# Minibinder design review: 2-phytyl-1 from Quercus

The target was the Quercus protein 2-phytyl-1, possibly a single domain of it.

Target sequence: MQLNDLLSLGQHRIWKRMTVSWTGAKMGDCALDLCCGSGDLAFLLSEKVGSNGKVIGLDFSKEQLSIASCRQGLAPNACYNNIEWVEGDALELPFSDGYFDAITMGYGLRNVVDKERAMQEMFRVLKPGSRISILDFNKSTQPFTNIIQIKEMIMDDFIQ

Starting binder sequence: GKAELRALKKALEERLAAIAAKVVVKVFDNAEYLEGESGLEYSQRNQRKIIRRLEAQPEFRATLKALKKTHRELQ

All structures were computed, as was every verdict on whether a replacement strengthened binding, weakened it or left it alone; nothing was measured.

Design 1. Isoleucine in place of both Lys9 and Gly39 of the starting binder made the modelled interaction much weaker. Lys9 had rested against target Phe158, while Gly39 had grazed target Trp15, Trp22 and Thr145. A branched side chain may have been hard to fit where glycine sat, but the binder could not be placed reliably, so the cause remained open.

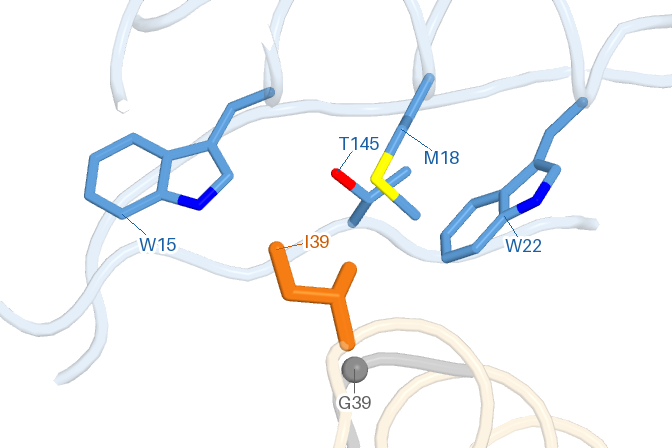
Isoleucine in place of binder Gly39, with the old residue gray, the new one orange, and target Trp15, Met18, Trp22 and Thr145 blue. Dashes in these pictures mark polar contacts in a single prediction; the discussion ignores those that don't recur across predictions.

Design 2. With tyrosine in place of Phe28 and phenylalanine in place of Leu64, the binder ranked far lower than the start, which remained the running best. Phe28, in its first helix, had packed against target Ile134, Asn146 and Ile148; Leu64, in its third, had no consistent partner. No dependable complex emerged. Burying a hydroxyl beside two isoleucines could have been costly, although either replacement might have been responsible.

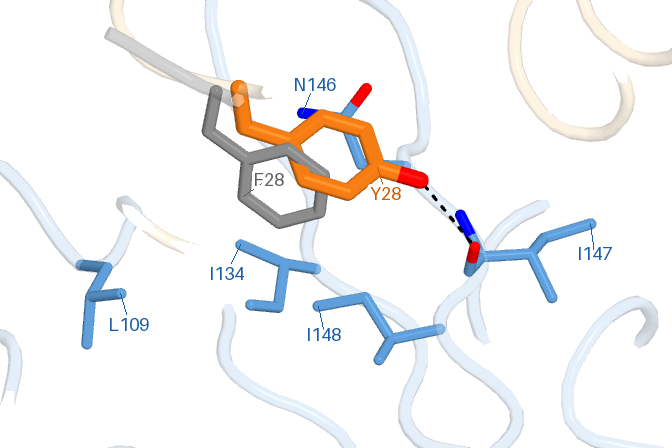
Tyrosine in place of binder Phe28, beside target Leu109, Ile134, Asn146 and Ile148.

Design 3. Phenylalanine in place of binder Val24 and arginine in place of Phe28 greatly weakened the modelled interaction. Val24 had lain against target Met119, one helical turn from the binder's Phe28. The new contacts were uncertain, but extra bulk and a charge plausibly suited this largely hydrophobic surface poorly.

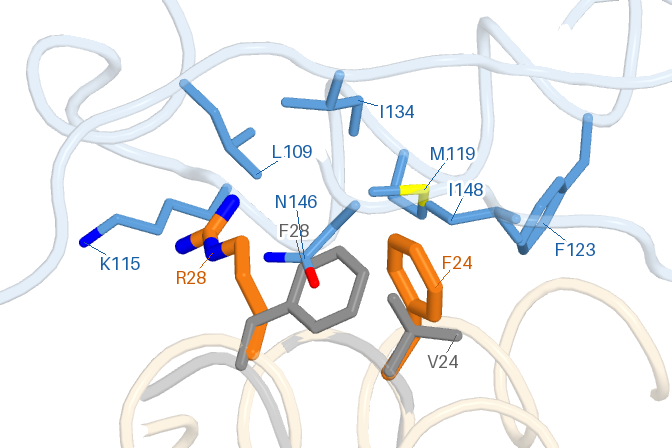
Phenylalanine and arginine in place of binder Val24 and Phe28, laid onto the earlier pose near target Met119, Ile134 and Ile148.

Design 4. A binder with aspartate in place of Phe28 and alanine in place of Ile50 ranked far lower. Ile50, in the second helix, had made no lasting contact with the target, so suspicion fell on the carboxylate introduced where a ring had met target Ile134 and Ile148. The complex was too uncertain to confirm this, and alanine might also have loosened the binder's own fold.

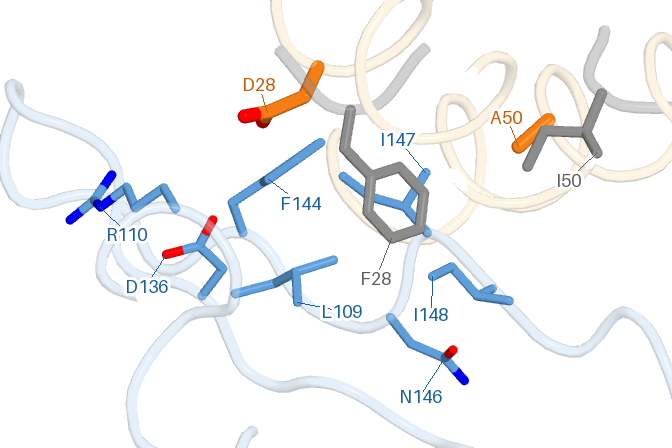
Aspartate and alanine in place of binder Phe28 and Ile50, with target Leu109, Arg110, Asn146 and Ile148.

Design 5. Arginine in place of binder Glu13, together with aspartate in place of Phe28, left the modelled interaction far weaker. Glu13 had lacked a regular target partner, and the variant found no convincing placement. Two poor results sharing aspartate suggested, without isolating it, that position 28 disfavored a charged group that is costly to strip of water.

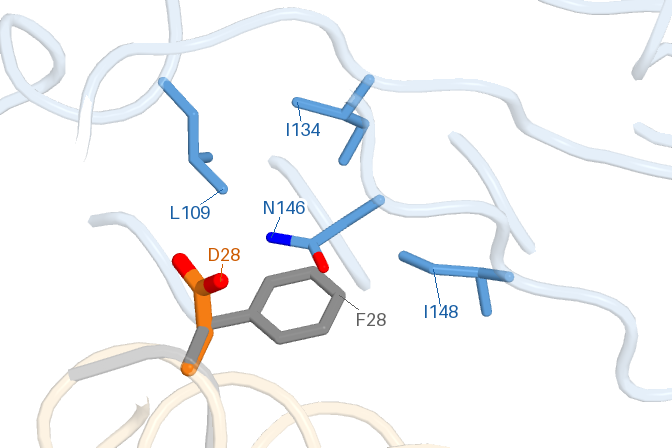
Aspartate in place of binder Phe28, overlaid on the earlier pose among target Leu109, Ile134, Asn146 and Ile148.

Design 6. The binder received valine in place of both Lys9 and Tyr42, and lysine in place of His71, and it ranked lower. Val42 still met target Phe144, as the tyrosine had. Lys9 and His71 had both leaned on target Phe158, whereas neither successor held a steady contact. Those losses offered a likely explanation, though their separate costs were unknown.

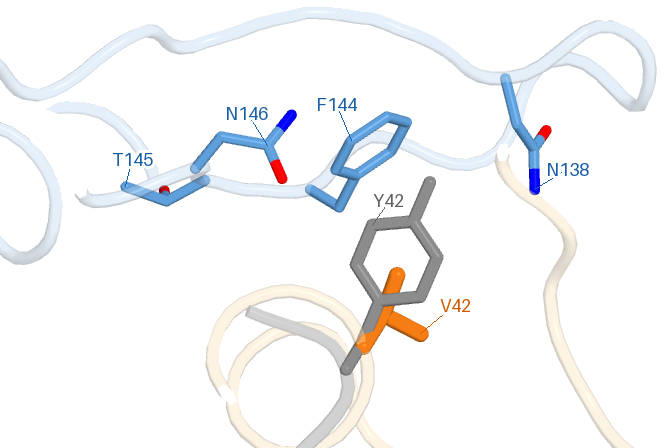
Valine in place of binder Tyr42, near target Asn138, Phe144, Thr145 and Asn146.

Design 7. Valine in place of both Glu13 and Ile51 of the binder, with glutamine in place of Lys68, weakened the modelled interaction. Shortening residue 51 cost its contact with target Met153. However, Val13 now brushed target Ile159, Gln68 packed against target Phe158 where lysine had only skimmed Asp157, and binder Phe28 gained target Leu109. These mixed changes did not clearly explain the decline.

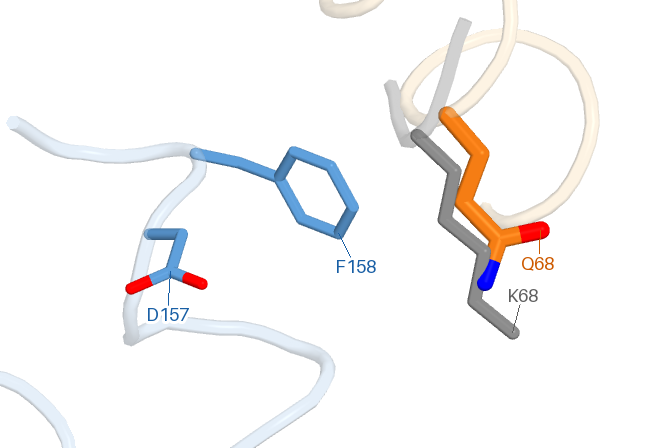
Glutamine in place of binder Lys68, beside target Asp157 and Phe158.

Design 8. With leucine in place of Ala20, methionine in place of Gln47 and alanine in place of Ile51, the binder ranked much lower. Ala20 had lightly touched target Phe123, Gln47 had skirted target residues 147–149 and Glu152, and Ile51 had met target Met153. Crowding at position 20 or lost packing at 51 was conceivable, but there was no trustworthy new arrangement to inspect.

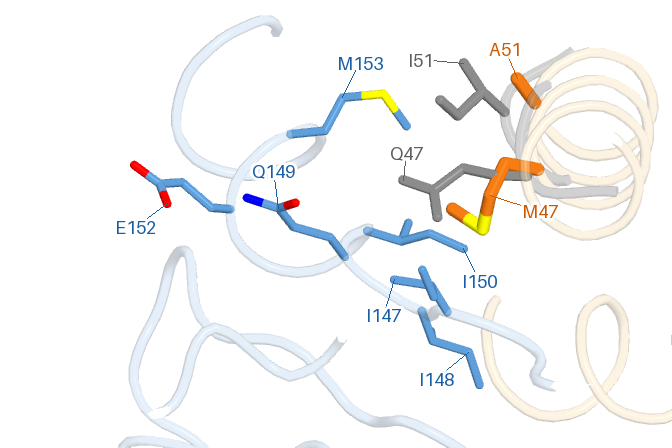
Methionine and alanine in place of binder Gln47 and Ile51, with target Ile147, Gln149, Glu152 and Met153.

Design 9. Tryptophan in place of binder Leu16 and aspartate in place of Tyr42 produced a far weaker modelled interaction. Leu16 had just reached target Ile154, and Tyr42 had lain against target Phe144. The variant's position was unresolved. Aspartate would be a poor partner for a phenyl ring, and the large indole may have added a problem of fit.

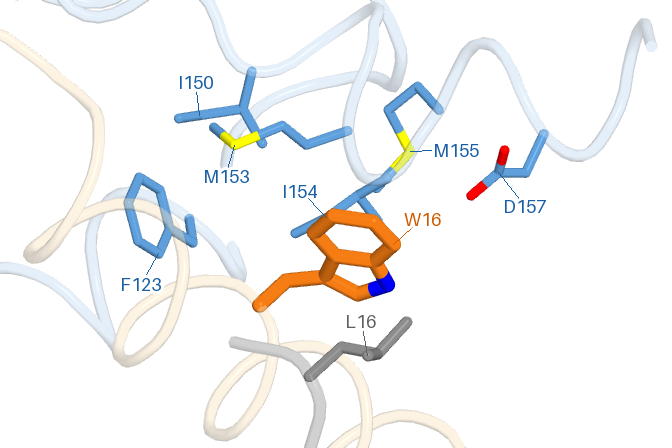
Tryptophan in place of binder Leu16, laid onto the earlier pose near target Phe123, Met153 and Ile154.

Design 10. Threonine in place of Phe28 and isoleucine in place of Lys68 sent the binder far lower in rank. Lys68 had made only glancing contact with target Asp157, whereas Phe28 had covered target Ile134 and Ile148. Threonine may have been too small and polar for that role, although no reliable complex was available to show it.

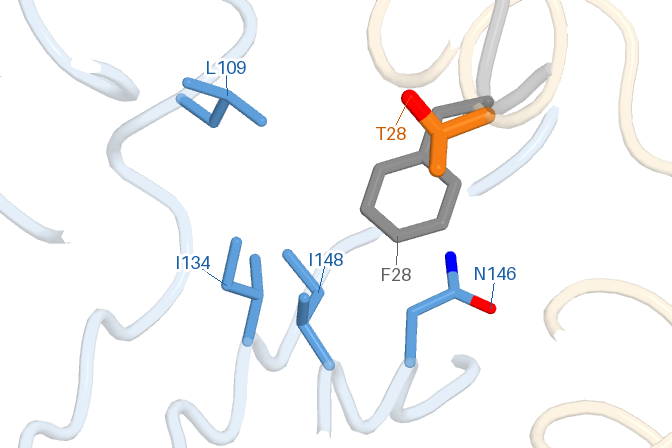
Threonine in place of binder Phe28, superimposed on the earlier pose with target Leu109, Ile134, Asn146 and Ile148.

Design 11. Phenylalanine went in place of both Ala17 and Ala20 of the binder, and isoleucine in place of His71; the modelled interaction became much weaker. Both alanines had faced target Phe123, Ala17 more closely, and His71 had met target Phe158. The new geometry was uncertain, but two rings may have blocked the close approach that methyl groups allowed. The starting binder was still the running best.

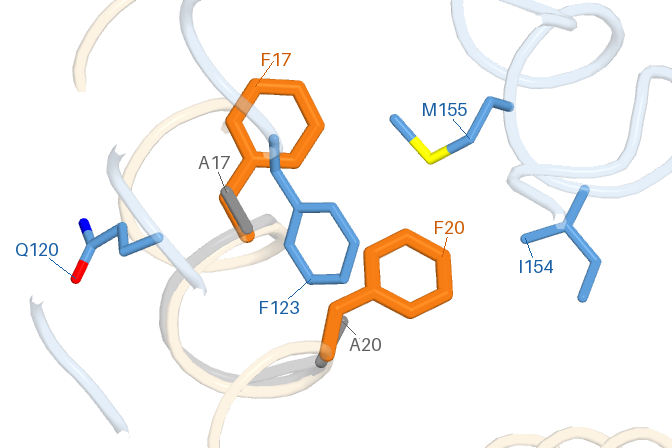
Phenylalanines in place of binder Ala17 and Ala20, with target Gln120, Phe123, Ile154 and Met155.

Design 12. With glutamine in place of Glu13 and arginine in place of Leu64, the binder ranked higher. Neither original residue had engaged the target consistently. Gln13 now brushed target Ile154, Met155 and Asp156, while Arg64 lightly touched target Met153 and Phe158. Removing a negative charge and adding a positive one may have suited the target's acidic stretch around Asp156 and Asp157, but neither replacement could be credited alone. Both were carried forward in the new running best.

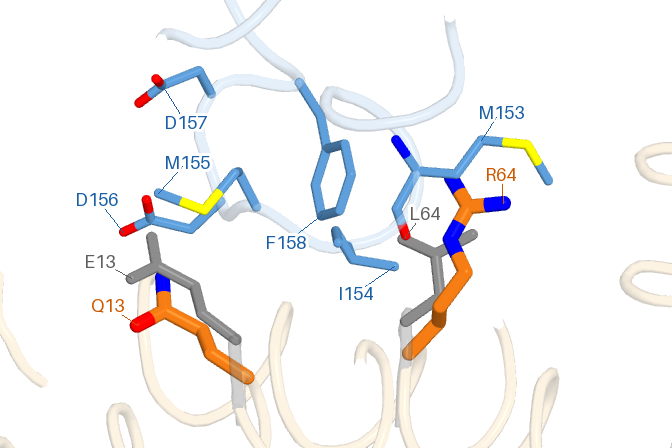
Glutamine and arginine in place of binder Glu13 and Leu64, along target Met153 through Phe158.

Design 13. Phenylalanine in place of binder Glu55 and tryptophan in place of Arg64 made the modelled interaction far weaker than that of design 12. Glu55 had rested on target Met153, but Phe55 kept no regular contact. Trp64 settled against target Ile154, replacing arginine's light contacts. That added packing apparently could not offset the lost contact at 55, the lost charge at 64, or both.

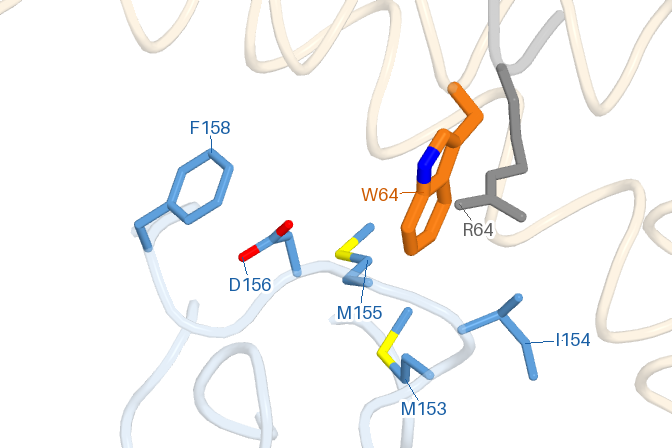
Tryptophan in place of binder Arg64, near target Met153, Ile154, Asp156 and Phe158.

Design 14. A binder carrying tyrosine in place of Lys9 and leucine in place of Tyr33 ranked lower. In the running best, Lys9 had formed a salt bridge with target Asp156; the uncharged Tyr9 found no steady partner. In the loop after the binder's first helix, Leu33 preserved tyrosine's contact with target Phe144. The missing ion pair was therefore the likelier cause.

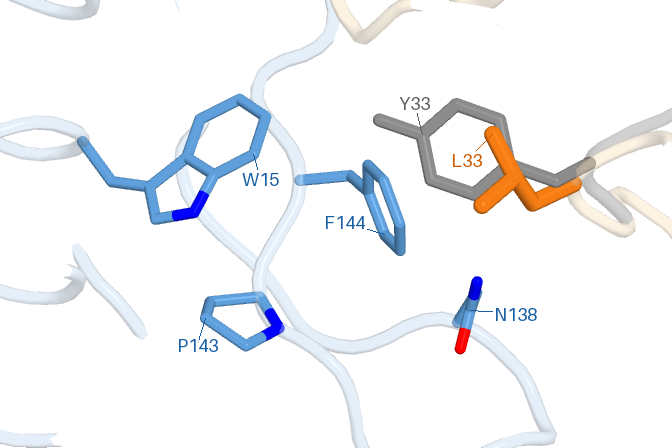
Leucine in place of binder Tyr33, beside target Trp15, Asn138, Pro143 and Phe144.

Design 15. Glutamate in place of binder Val25, tyrosine in place of Gln47 and tryptophan in place of Glu55 sharply weakened the modelled interaction. Val25 had sat against target Lys115 and Glu116, Gln47 had hydrogen-bonded to the backbone of target Gln149, and Glu55 had met target Met153. All three contacts were put at risk, but without a credible complex the effects could not be separated. Design 12 remained the running best.

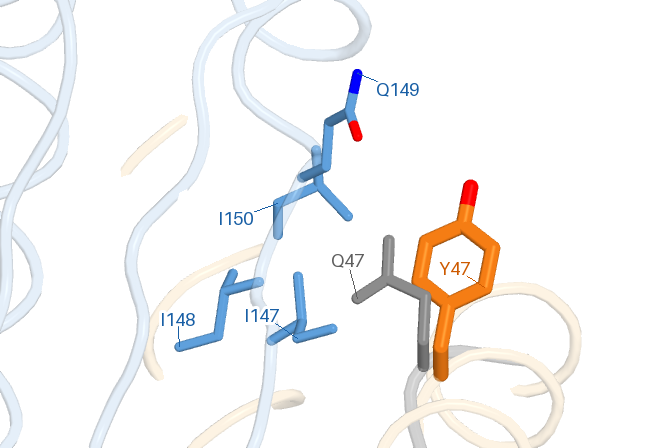
Tyrosine in place of binder Gln47, laid onto the earlier pose beside target Ile147 through Ile150.

Design 16. The binder took leucine in place of Phe28, glutamate in place of Asp29 and valine in place of Ile51, and it ranked higher. Leu28 kept target Asn146 and Ile148 but gave up Ile134. Glu29, like aspartate, only grazed target Lys115 and Lys139, and Val51 retained target Met153, unlike in design 7. Elsewhere, binder Val24 gained target Ile148, while binder Ala20 lost its packing against target Phe123. Leucine may have let the helix settle differently while staying hydrophobic, though the contacts did not single out a cause. All three replacements entered the running best.

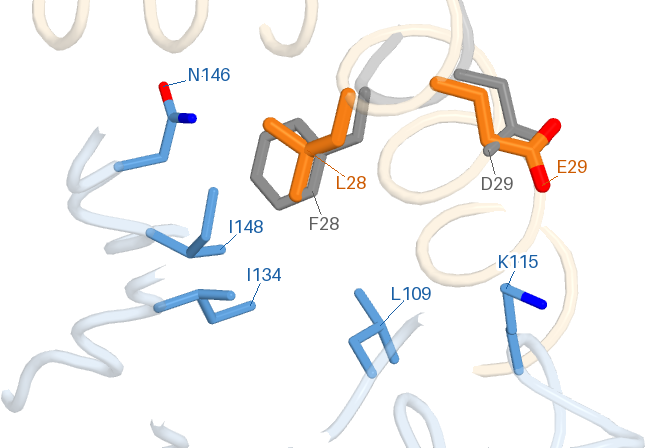
Leucine and glutamate in place of binder Phe28 and Asp29, with target Lys115, Ile134, Asn146 and Ile148.

Design 17. Histidine in place of binder Tyr42, leucine in place of Asn46 and glutamate in place of Leu67 gave a weaker modelled interaction. His42 kept target Phe144 and hydrogen-bonded to target Asn146, while Leu46 lost asparagine's bond to that residue. Leu67 had packed against target Asp156 and Ile159; Glu67 instead brought a like charge close to that aspartate, which also lost its hydrogen bond with binder His71. Binder Leu28 lost target Ile148 as well. Repulsion and these losses probably outweighed the new contacts of binder Ala31 with target Phe144 and of binder Ser43 with target Thr145 and Ile147.

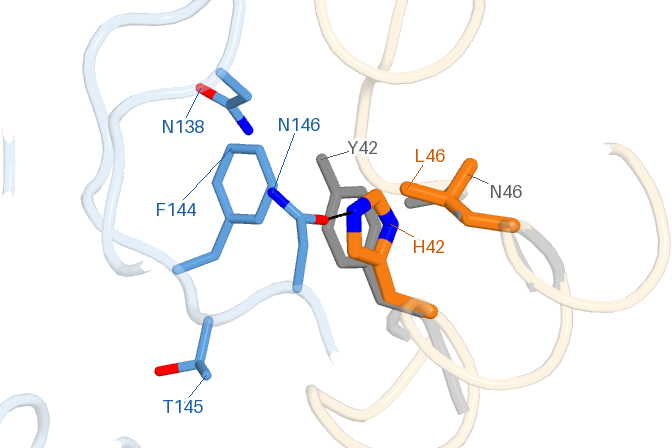
Histidine and leucine in place of binder Tyr42 and Asn46, near target Asn138, Phe144, Thr145 and Asn146.

Design 16 was the best overall, ranking far higher than the start and giving a confidently predicted interface. It carried five replacements: Gln13, Leu28, Glu29, Val51 and Arg64.

Final binder sequence: GKAELRALKKALQERLAAIAAKVVVKVLENAEYLEGESGLEYSQRNQRKIVRRLEAQPEFRATRKALKKTHRELQ

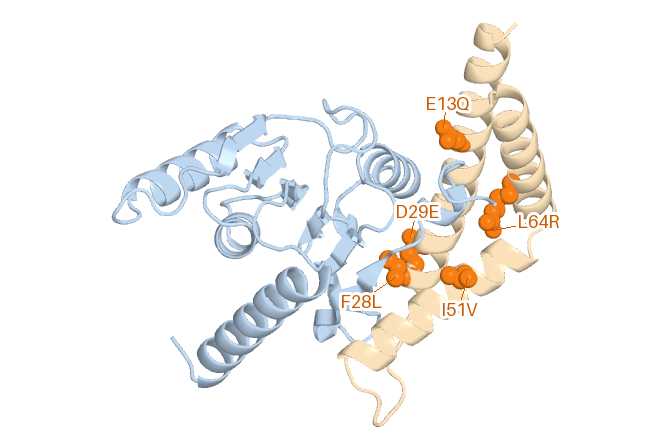
The whole final complex, with the target pale blue, the binder pale orange and the side chains that differ from the start as orange spheres.

Along the binder's first helix, the predictions favored compact nonpolar side chains. Ala21, Val24 and Val25 together covered target Lys115, Glu116, Met119 and Gln120, Leu16 met target Ile154, and Leu28 lay against target Asn146 and Ile148. Position 28 accommodated leucine or phenylalanine, whereas every design with tyrosine, arginine, aspartate or threonine there ranked far lower.

In the binder's loop and second helix, they favored hydrophobic packing around a row of hydrogen bonds. Tyr33 and Tyr42 met target Phe144, Leu40 met target Trp22, and Ile50 met target Ile150. Binder Val51 and Leu54, joined by Phe60 of the third helix, gathered around target Met153. The neutral polar side chains of binder Ser43, Asn46 and Gln47 bonded, respectively, to the target's Ile147 backbone, Asn146 and Gln149 backbone.

Near the target's acidic end, they favored positive charges and hydrogen-bond donors. Binder Lys9, Gln13 and His71 converged on target Asp156, with Leu67 packed alongside, while binder Arg64 and Lys68 bonded to the backbones of target Met153 and Gln160. The predictions argued against giving up binder Lys9, placing acids at binder positions 42 or 67, or adding large aromatics at 16, 17, 20, 24, 47, 55 or 64. Each of these cautions was inferred from replacements made in combination.